Engineer: The binder covers an exposed strand of the target, a CAP domain-containing protein from Salipiger sp., along with neighboring loops and helices.

Target: MKALMIAALLATTACTGAVAENPVRAVSLADISGNMTFNQYRASKGLKKLSPNPRLTAAARAHMRDMMRNGFFGHDGTDGSLVGERVTAQGYGWCEVSENLGKGLATERQAVAAWRTSQSHDWAMLRGDVSEYGLAHGKGGYWVLIVAQPC

Starting binder: MLKFDDDDDDFYLSFRVLFPDEDGDDAYLEVTTIYKNGKVKIIIEIGFGNSKKRKKFVFISEPPQ

Folding the sequences together gives this model.
């Protein structure tokens, strides 16, 4: 099941993603403009605003601090954790979860605008199968957005 | 793994979604986009959390004229 689902996603994403994602545009930070928070962006698309959740925010903050303290950018924690394990460690029982990261972004509005430039990050912001989120930011322009559905 | 030698225009995005497994070895899809030195680098990774099996695909584009 897992391998079949990933292989199907990869076959369509790798083939169509290489063609469908316009890879040629170099995007500088000066070219990115945006005036919406995460929930404002969802509302602009006719979607329900997600509820902030303190456990998801705590997980987002912990990972943001891990990246800042240890000088890296990535989804694996220094303890080997994935986002699912990090939210579970905060007492959140998840059925759906995804994580958007940003670095070099000064504001939430800029982070949202930057994530909109990527189909996968945009998909994560606009998921219809989640109800809650956590958001953290820190020095160096680090951003962590977790969206989740509780079980 | 990313070395930070950033200027004012550089920024980094990454996305990961989990697909839960009944045995607890969650699969994931990850897309990382790096805007650095006028180039866009896209890294697509799939993997499994507990078994640590991973596969990466890397795409690099040149700046537009």
């Amino acid at each position: 099941m897992k391998a079949l689902m990933i292989a199907a996603l990869l076959a369509t994403t790798a083939c169509t993603g290489a063609v469908a994602e316009n890879p040629v545009r170099a995007v500088s930070l000066a070219d990115i403009s945006g005036n919406m928070t995460f929930n404002q962006y969802r509302a602009s698309k006719g979607l329900k605003k997600l509820s902030p959740n303190p456990r998801l925010t705590a997980a987002a903050r912990a990972h943001m601090r891990d990246m800042m303290r240890n000088g890296f950018f990535g989804h694996d924690g220094t303890d080997g954790s994935l986002v699912g394990e990090r939210v579970t460690a905060q007492g959140y029982g998840w059925c759906e979860v995804s994580e958007n990261l940003g670095k070099g972004l000064a504001t939430e509005r800029q982070a949202v605008a930057a994530w909109r430039t990527s189909q996968s990050h945009d998909w994560a912001m606009l998921r219809g199968d989640v109800s809650e989120y956590g958001l953290a930011h820190g020095k160096g322009g680090y951003w962590v957005l977790i969206v989740a559905q509780p079980c | 793994m990313l070395k930070f030698d950033d200027d004012d225009d550089d920024f980094y995005l990454s996305f990961r979604v989990l697909f839960p497994d009944e045995d607890g070895d969650d699969a994931y899809l990850e897309v990382t986009t790096i805007y650095k030195n006028g180039k866009v680098k896209i890294i697509i990774e799939i993997g499994f959390g507990n078994s640590k099996k991973r596969k990466k695909f890397v795409f690099i584009s040149e700046p537009p004229q």

Analyst: Every structure and change in binding here is computed, not measured. The binder's first strand pairs with target residues V97 to K103.

Engineer: The starting binder is our template. The first change is Y to L at position 35, in strand two, where Y touches target V27 and hydrogen-bonds to T117. Does this candidate hold on more tightly?

Analyst: Seemingly not; its predicted grip stays similar. L keeps V27 but loses the T117 bond, which appears dispensable.

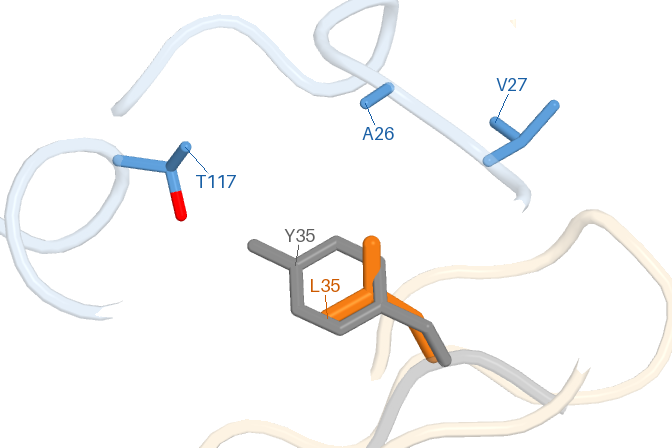
Y to L at position 35 near A26, V27 and T117, with the old side chain gray, the new orange and target residues blue. In every panel, a dashed line is a polar contact in that particular model; the discussion ignores those that don't recur across predictions.

Engineer: Loop residue D6 forms a salt bridge with target K103. Can D to E at position 6 out-bind the template?

Analyst: No, the prediction is a tie. E keeps the bridge, so either acid seems to serve.

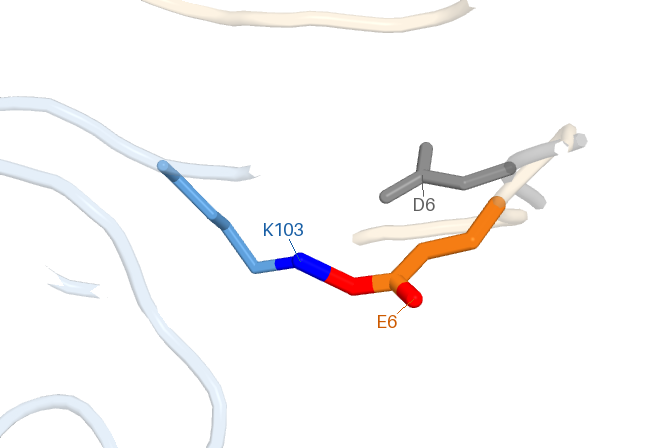
D to E at position 6, beside target K103.

Engineer: Take M to R at position 1, which grazes target F72, with Y to Q at position 35, by V27 and T117. Do they sacrifice binding strength?

Analyst: No, predicted strength improves, and this becomes the template. R1 makes no lasting contact, while Q35 touches target A26 and V27 and hydrogen-bonds to V27's backbone. An amide may suit that exposed loop, though neither change is isolated.

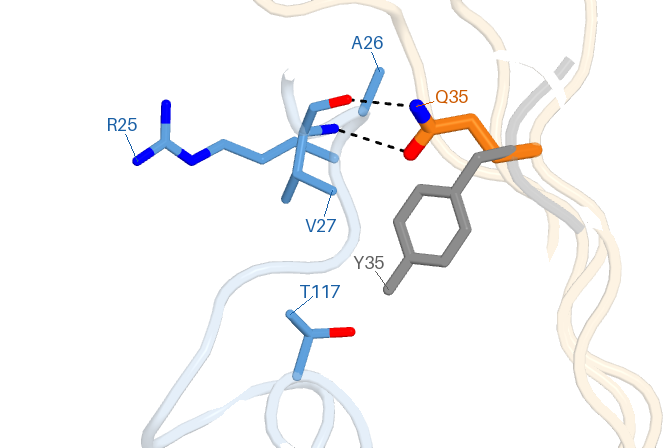
Y to Q at position 35, with target A26, V27 and T117.

Engineer: Next come D to S at position 9 and S to Y at position 14. D9 meets target S28 and L29's backbone; S14 nestles against F73, H75 and L101, hydrogen-bonding to H75. Would the complex be more or less stable?

Analyst: Far less stable, by prediction, with no reliable placement of the binder. A ring may not fit where serine sits, but removing D9 could also matter.

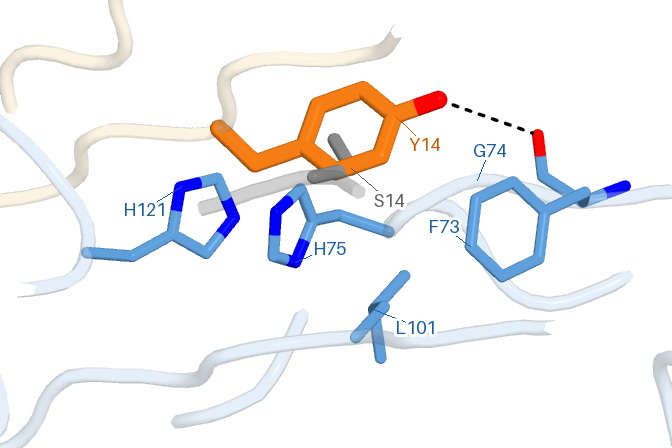
S to Y at position 14, among target F73, H75 and L101.

Engineer: E30, in strand two, rests on target H75. Does E to Y at position 30 improve complementarity?

Analyst: No, predicted binding worsens sharply. Y keeps H75 and hydrogen-bonds to target D76, while binder R16 loses its D76 salt bridge. Trading an acid for a bulky ring may unsettle this polar patch.

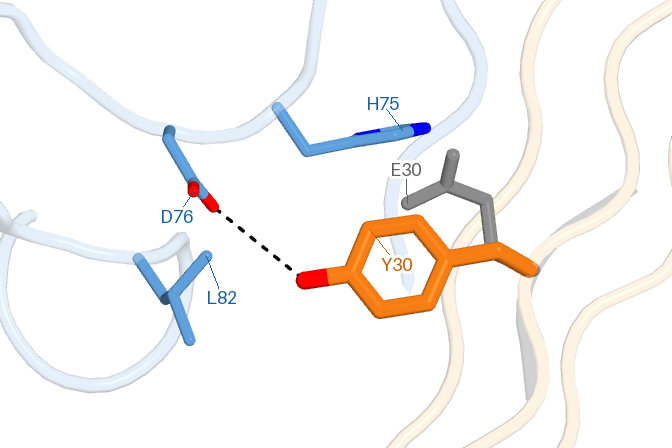
E to Y at position 30, near target H75 and D76.

Engineer: Consider F to Y at position 15 with A to P at position 27. F15 lies against target S120, H121, W123 and A124; A27 brushes A3. Is the hold tighter?

Analyst: Seemingly not; the modelled grip loosens greatly. Y15 loses W123, and P27 has no stable contact. The hydroxyl may suit this site poorly, or proline may distort strand two.

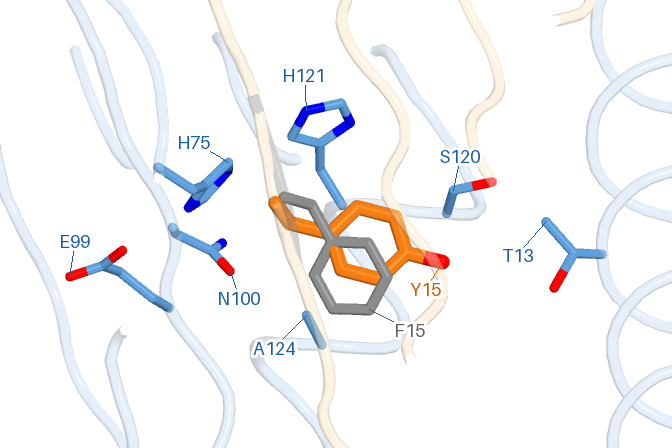
F to Y at position 15, near target S120, H121 and A124.

Engineer: Can F to Q at position 15, in that same site, out-bind the template alongside Q to Y at position 35, by target A26 and V27?

Analyst: No, it is predicted to fall short. Q15 gains target N100 but loses S120 and W123; Y35 swaps the V27 backbone bond for one to T117. Either trade could be responsible.

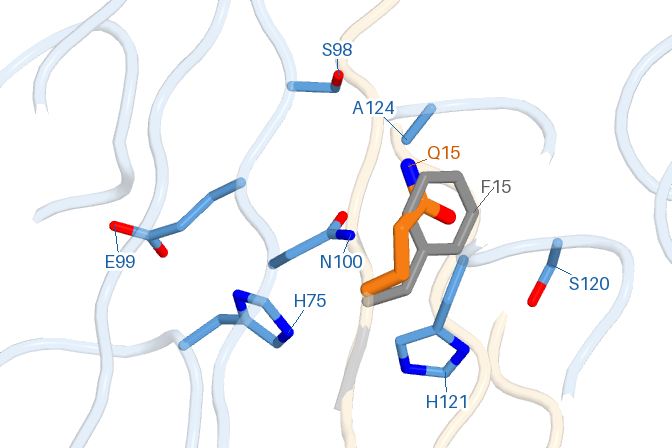
F to Q at position 15, with target N100, S120 and H121.

Engineer: S61, in strand four, touches target V24 and hydrogen-bonds to its backbone. Does S to F at position 61 sacrifice strength?

Analyst: No, computed strength improves, making this the template. F61 itself has no persistent target contact, so the benefit may be indirect: binder I46, F48 and P63 gain contacts with target L10, A7 and V24, respectively.

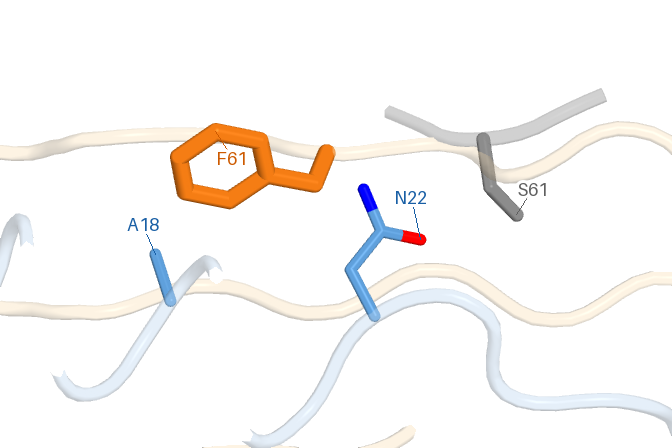
S to F at position 61, near target A18 and N22, with the old binder laid onto the new pose.

Engineer: Now I to Y at position 46, which touches target A7, L10 and A11, and F to L at position 59, which covers A14 and C15. Is the complex more or less stable?

Analyst: Less stable, as modelled. Y46 keeps A7 and bonds to L4's backbone but leaves L10 and A11, and L59 loses its contacts. Coverage of this nonpolar helix probably suffers.

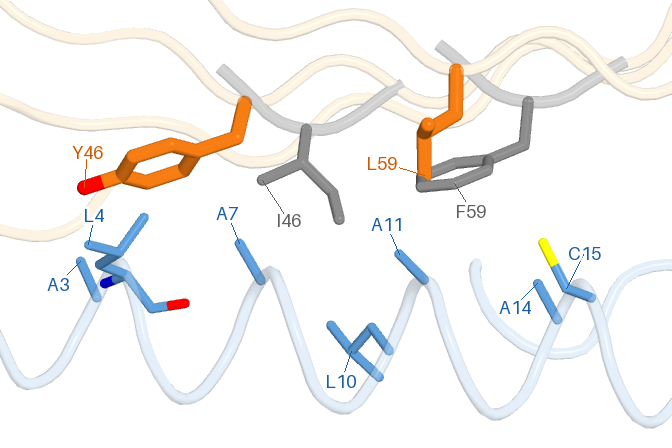
I to Y at position 46 and F to L at position 59, along target A3 to C15.

Engineer: R16, in strand one, touches target H75, salt-bridges D76 and pairs with E99's backbone. Does R to Q at position 16 improve complementarity?

Analyst: No, predicted binding is about unchanged. Q keeps H75 and the backbone pairing and adds L82. The bridge seems expendable, so its loss alone probably doesn't explain the position 30 result.

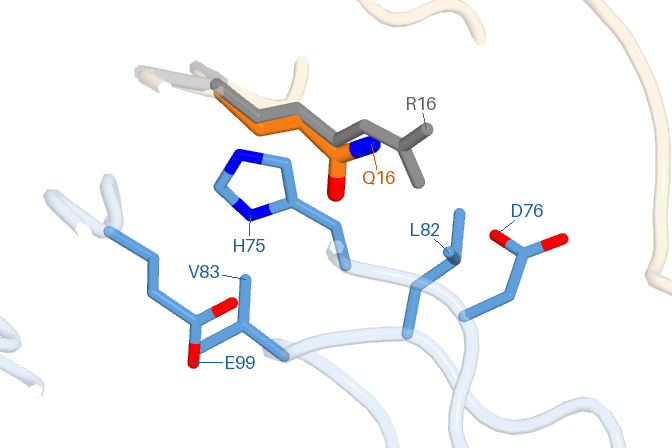
R to Q at position 16, among target H75, D76, L82 and E99.

Engineer: What about F to I at position 15, against target H121 and W123, with Q to Y at position 35, bonded to V27? Does it grip harder?

Analyst: Seemingly not; the predicted grip loosens. I15 loses W123 and Y35 loses the backbone bond. Being nonpolar may not suffice at 15, though the effects can't be separated.

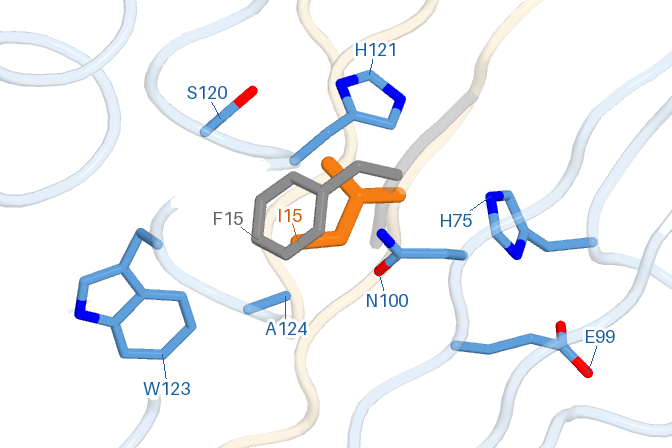
F to I at position 15, near target H121, W123 and A124.

Engineer: Loop residue L2 has no regular target contact in this template. Can L to I at position 2 out-bind it?

Analyst: No, they tie in the predictions. I2 is similarly unengaged, which probably explains it.

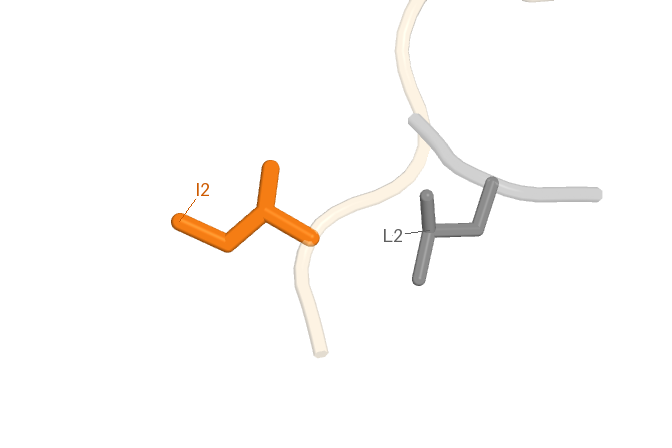
L to I at position 2, with the old binder laid onto the new pose and no target residue close enough to draw.

Engineer: Take Q to E at position 35, on target A26 and V27, and F to L at position 61, which lacks lasting contacts. Is strength sacrificed?

Analyst: Yes, predicted strength drops. E35 keeps Q's contacts and L61 gains target V24, so their contacts don't explain it. Binder D9 does let go of target S28 and L29.

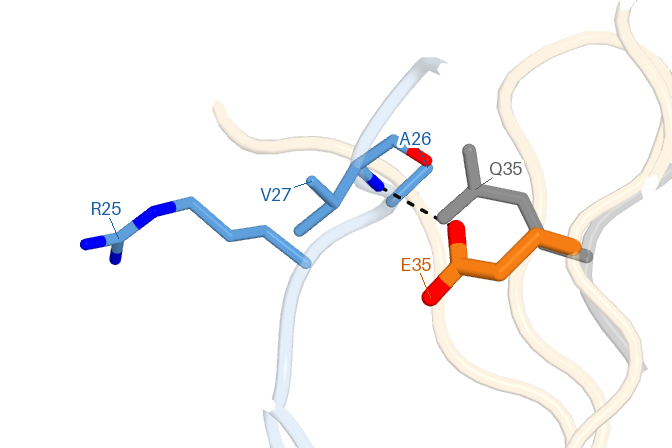
Q to E at position 35, beside target R25, A26 and V27.

Engineer: P63, in the binder's tail, leans on target V24. With P to T at position 63, is the complex more or less stable?

Analyst: Less stable, in the model. T only skims V24; proline's rigid ring may hold the tail against it.

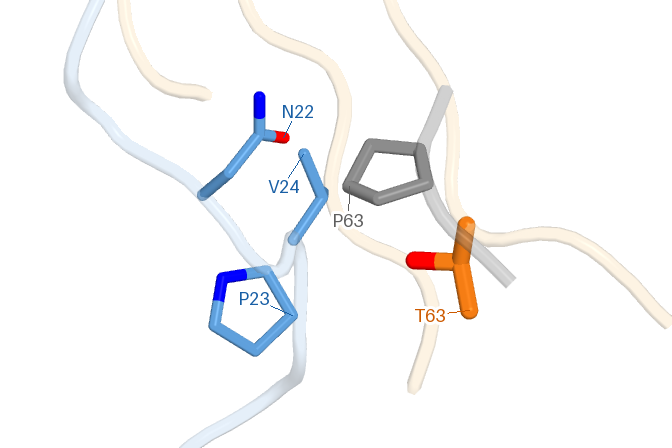
P to T at position 63, near target N22, P23 and V24.

Engineer: Pair F to I at position 15, by target W123, with E to K at position 30, on H75. Does complementarity improve?

Analyst: No, computed binding is much worse. I15 again loses W123, while K30 still touches H75. Both replacements of E30 accompany large drops, suggesting its acid matters, though here position 15 may contribute.

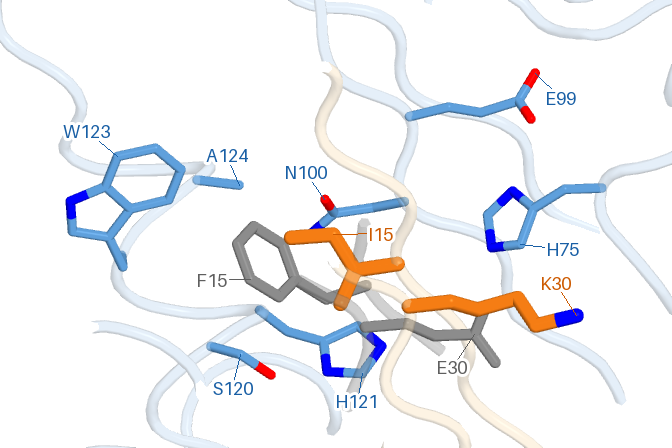
F to I at position 15 and E to K at position 30, around target H75, H121 and W123.

Engineer: Then L to Y at position 18 and R to E at position 54. L18 touches target L82, V83, W94 and V97, pairing with V97's backbone; R54 grazes L82. Is the hold tighter?

Analyst: Seemingly not; the expected grip weakens. Y18 keeps only L82 and V83, and E54 has no enduring contact. The ring may be too large to preserve strand pairing, though the charge reversal could contribute.

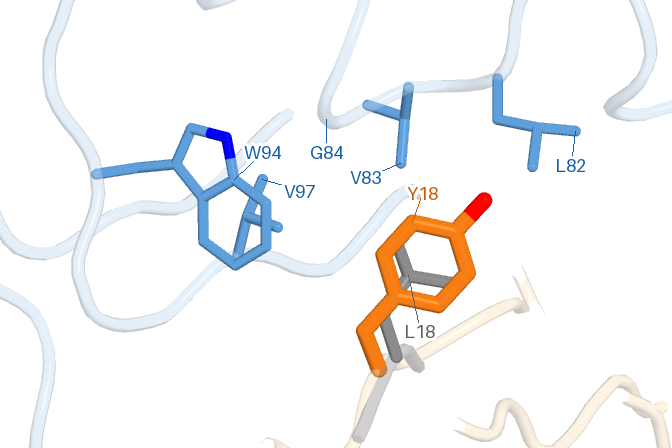
L to Y at position 18, among target L82, V83, W94 and V97.

Engineer: Which design comes out best?

Analyst: The one carrying M to R at position 1, Y to Q at position 35 and S to F at position 61. It is predicted to bind better than the start.

Final binder: RLKFDDDDDDFYLSFRVLFPDEDGDDAYLEVTTIQKNGKVKIIIEIGFGNSKKRKKFVFIFEPPQ

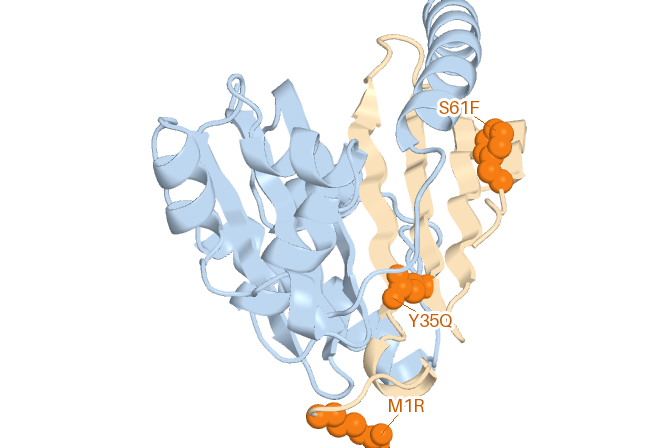
The final complex, with the target pale blue, the binder pale orange and side chains differing from the start as orange spheres.

Engineer: What does this target want from a binder?

Analyst: The predictions favor a strand pairing with target V97 to K103, carrying small S14 beside H75, aromatic F15 against W123 and aliphatic L18 by W94. They also favor nonpolar I46 and F59 on the target's first helix, and D9 and Q35 bonding to its backbone at L29 and V27. These preferences come from paired changes, so they remain tentative.

Single changes support acidic E30, F61 and P63, while positions 2, 6 and 16 tolerate the substitutions tried. The predictions argue against tyrosine at 14, 18, 30 or 46, and against replacements at 15 that give up target W123.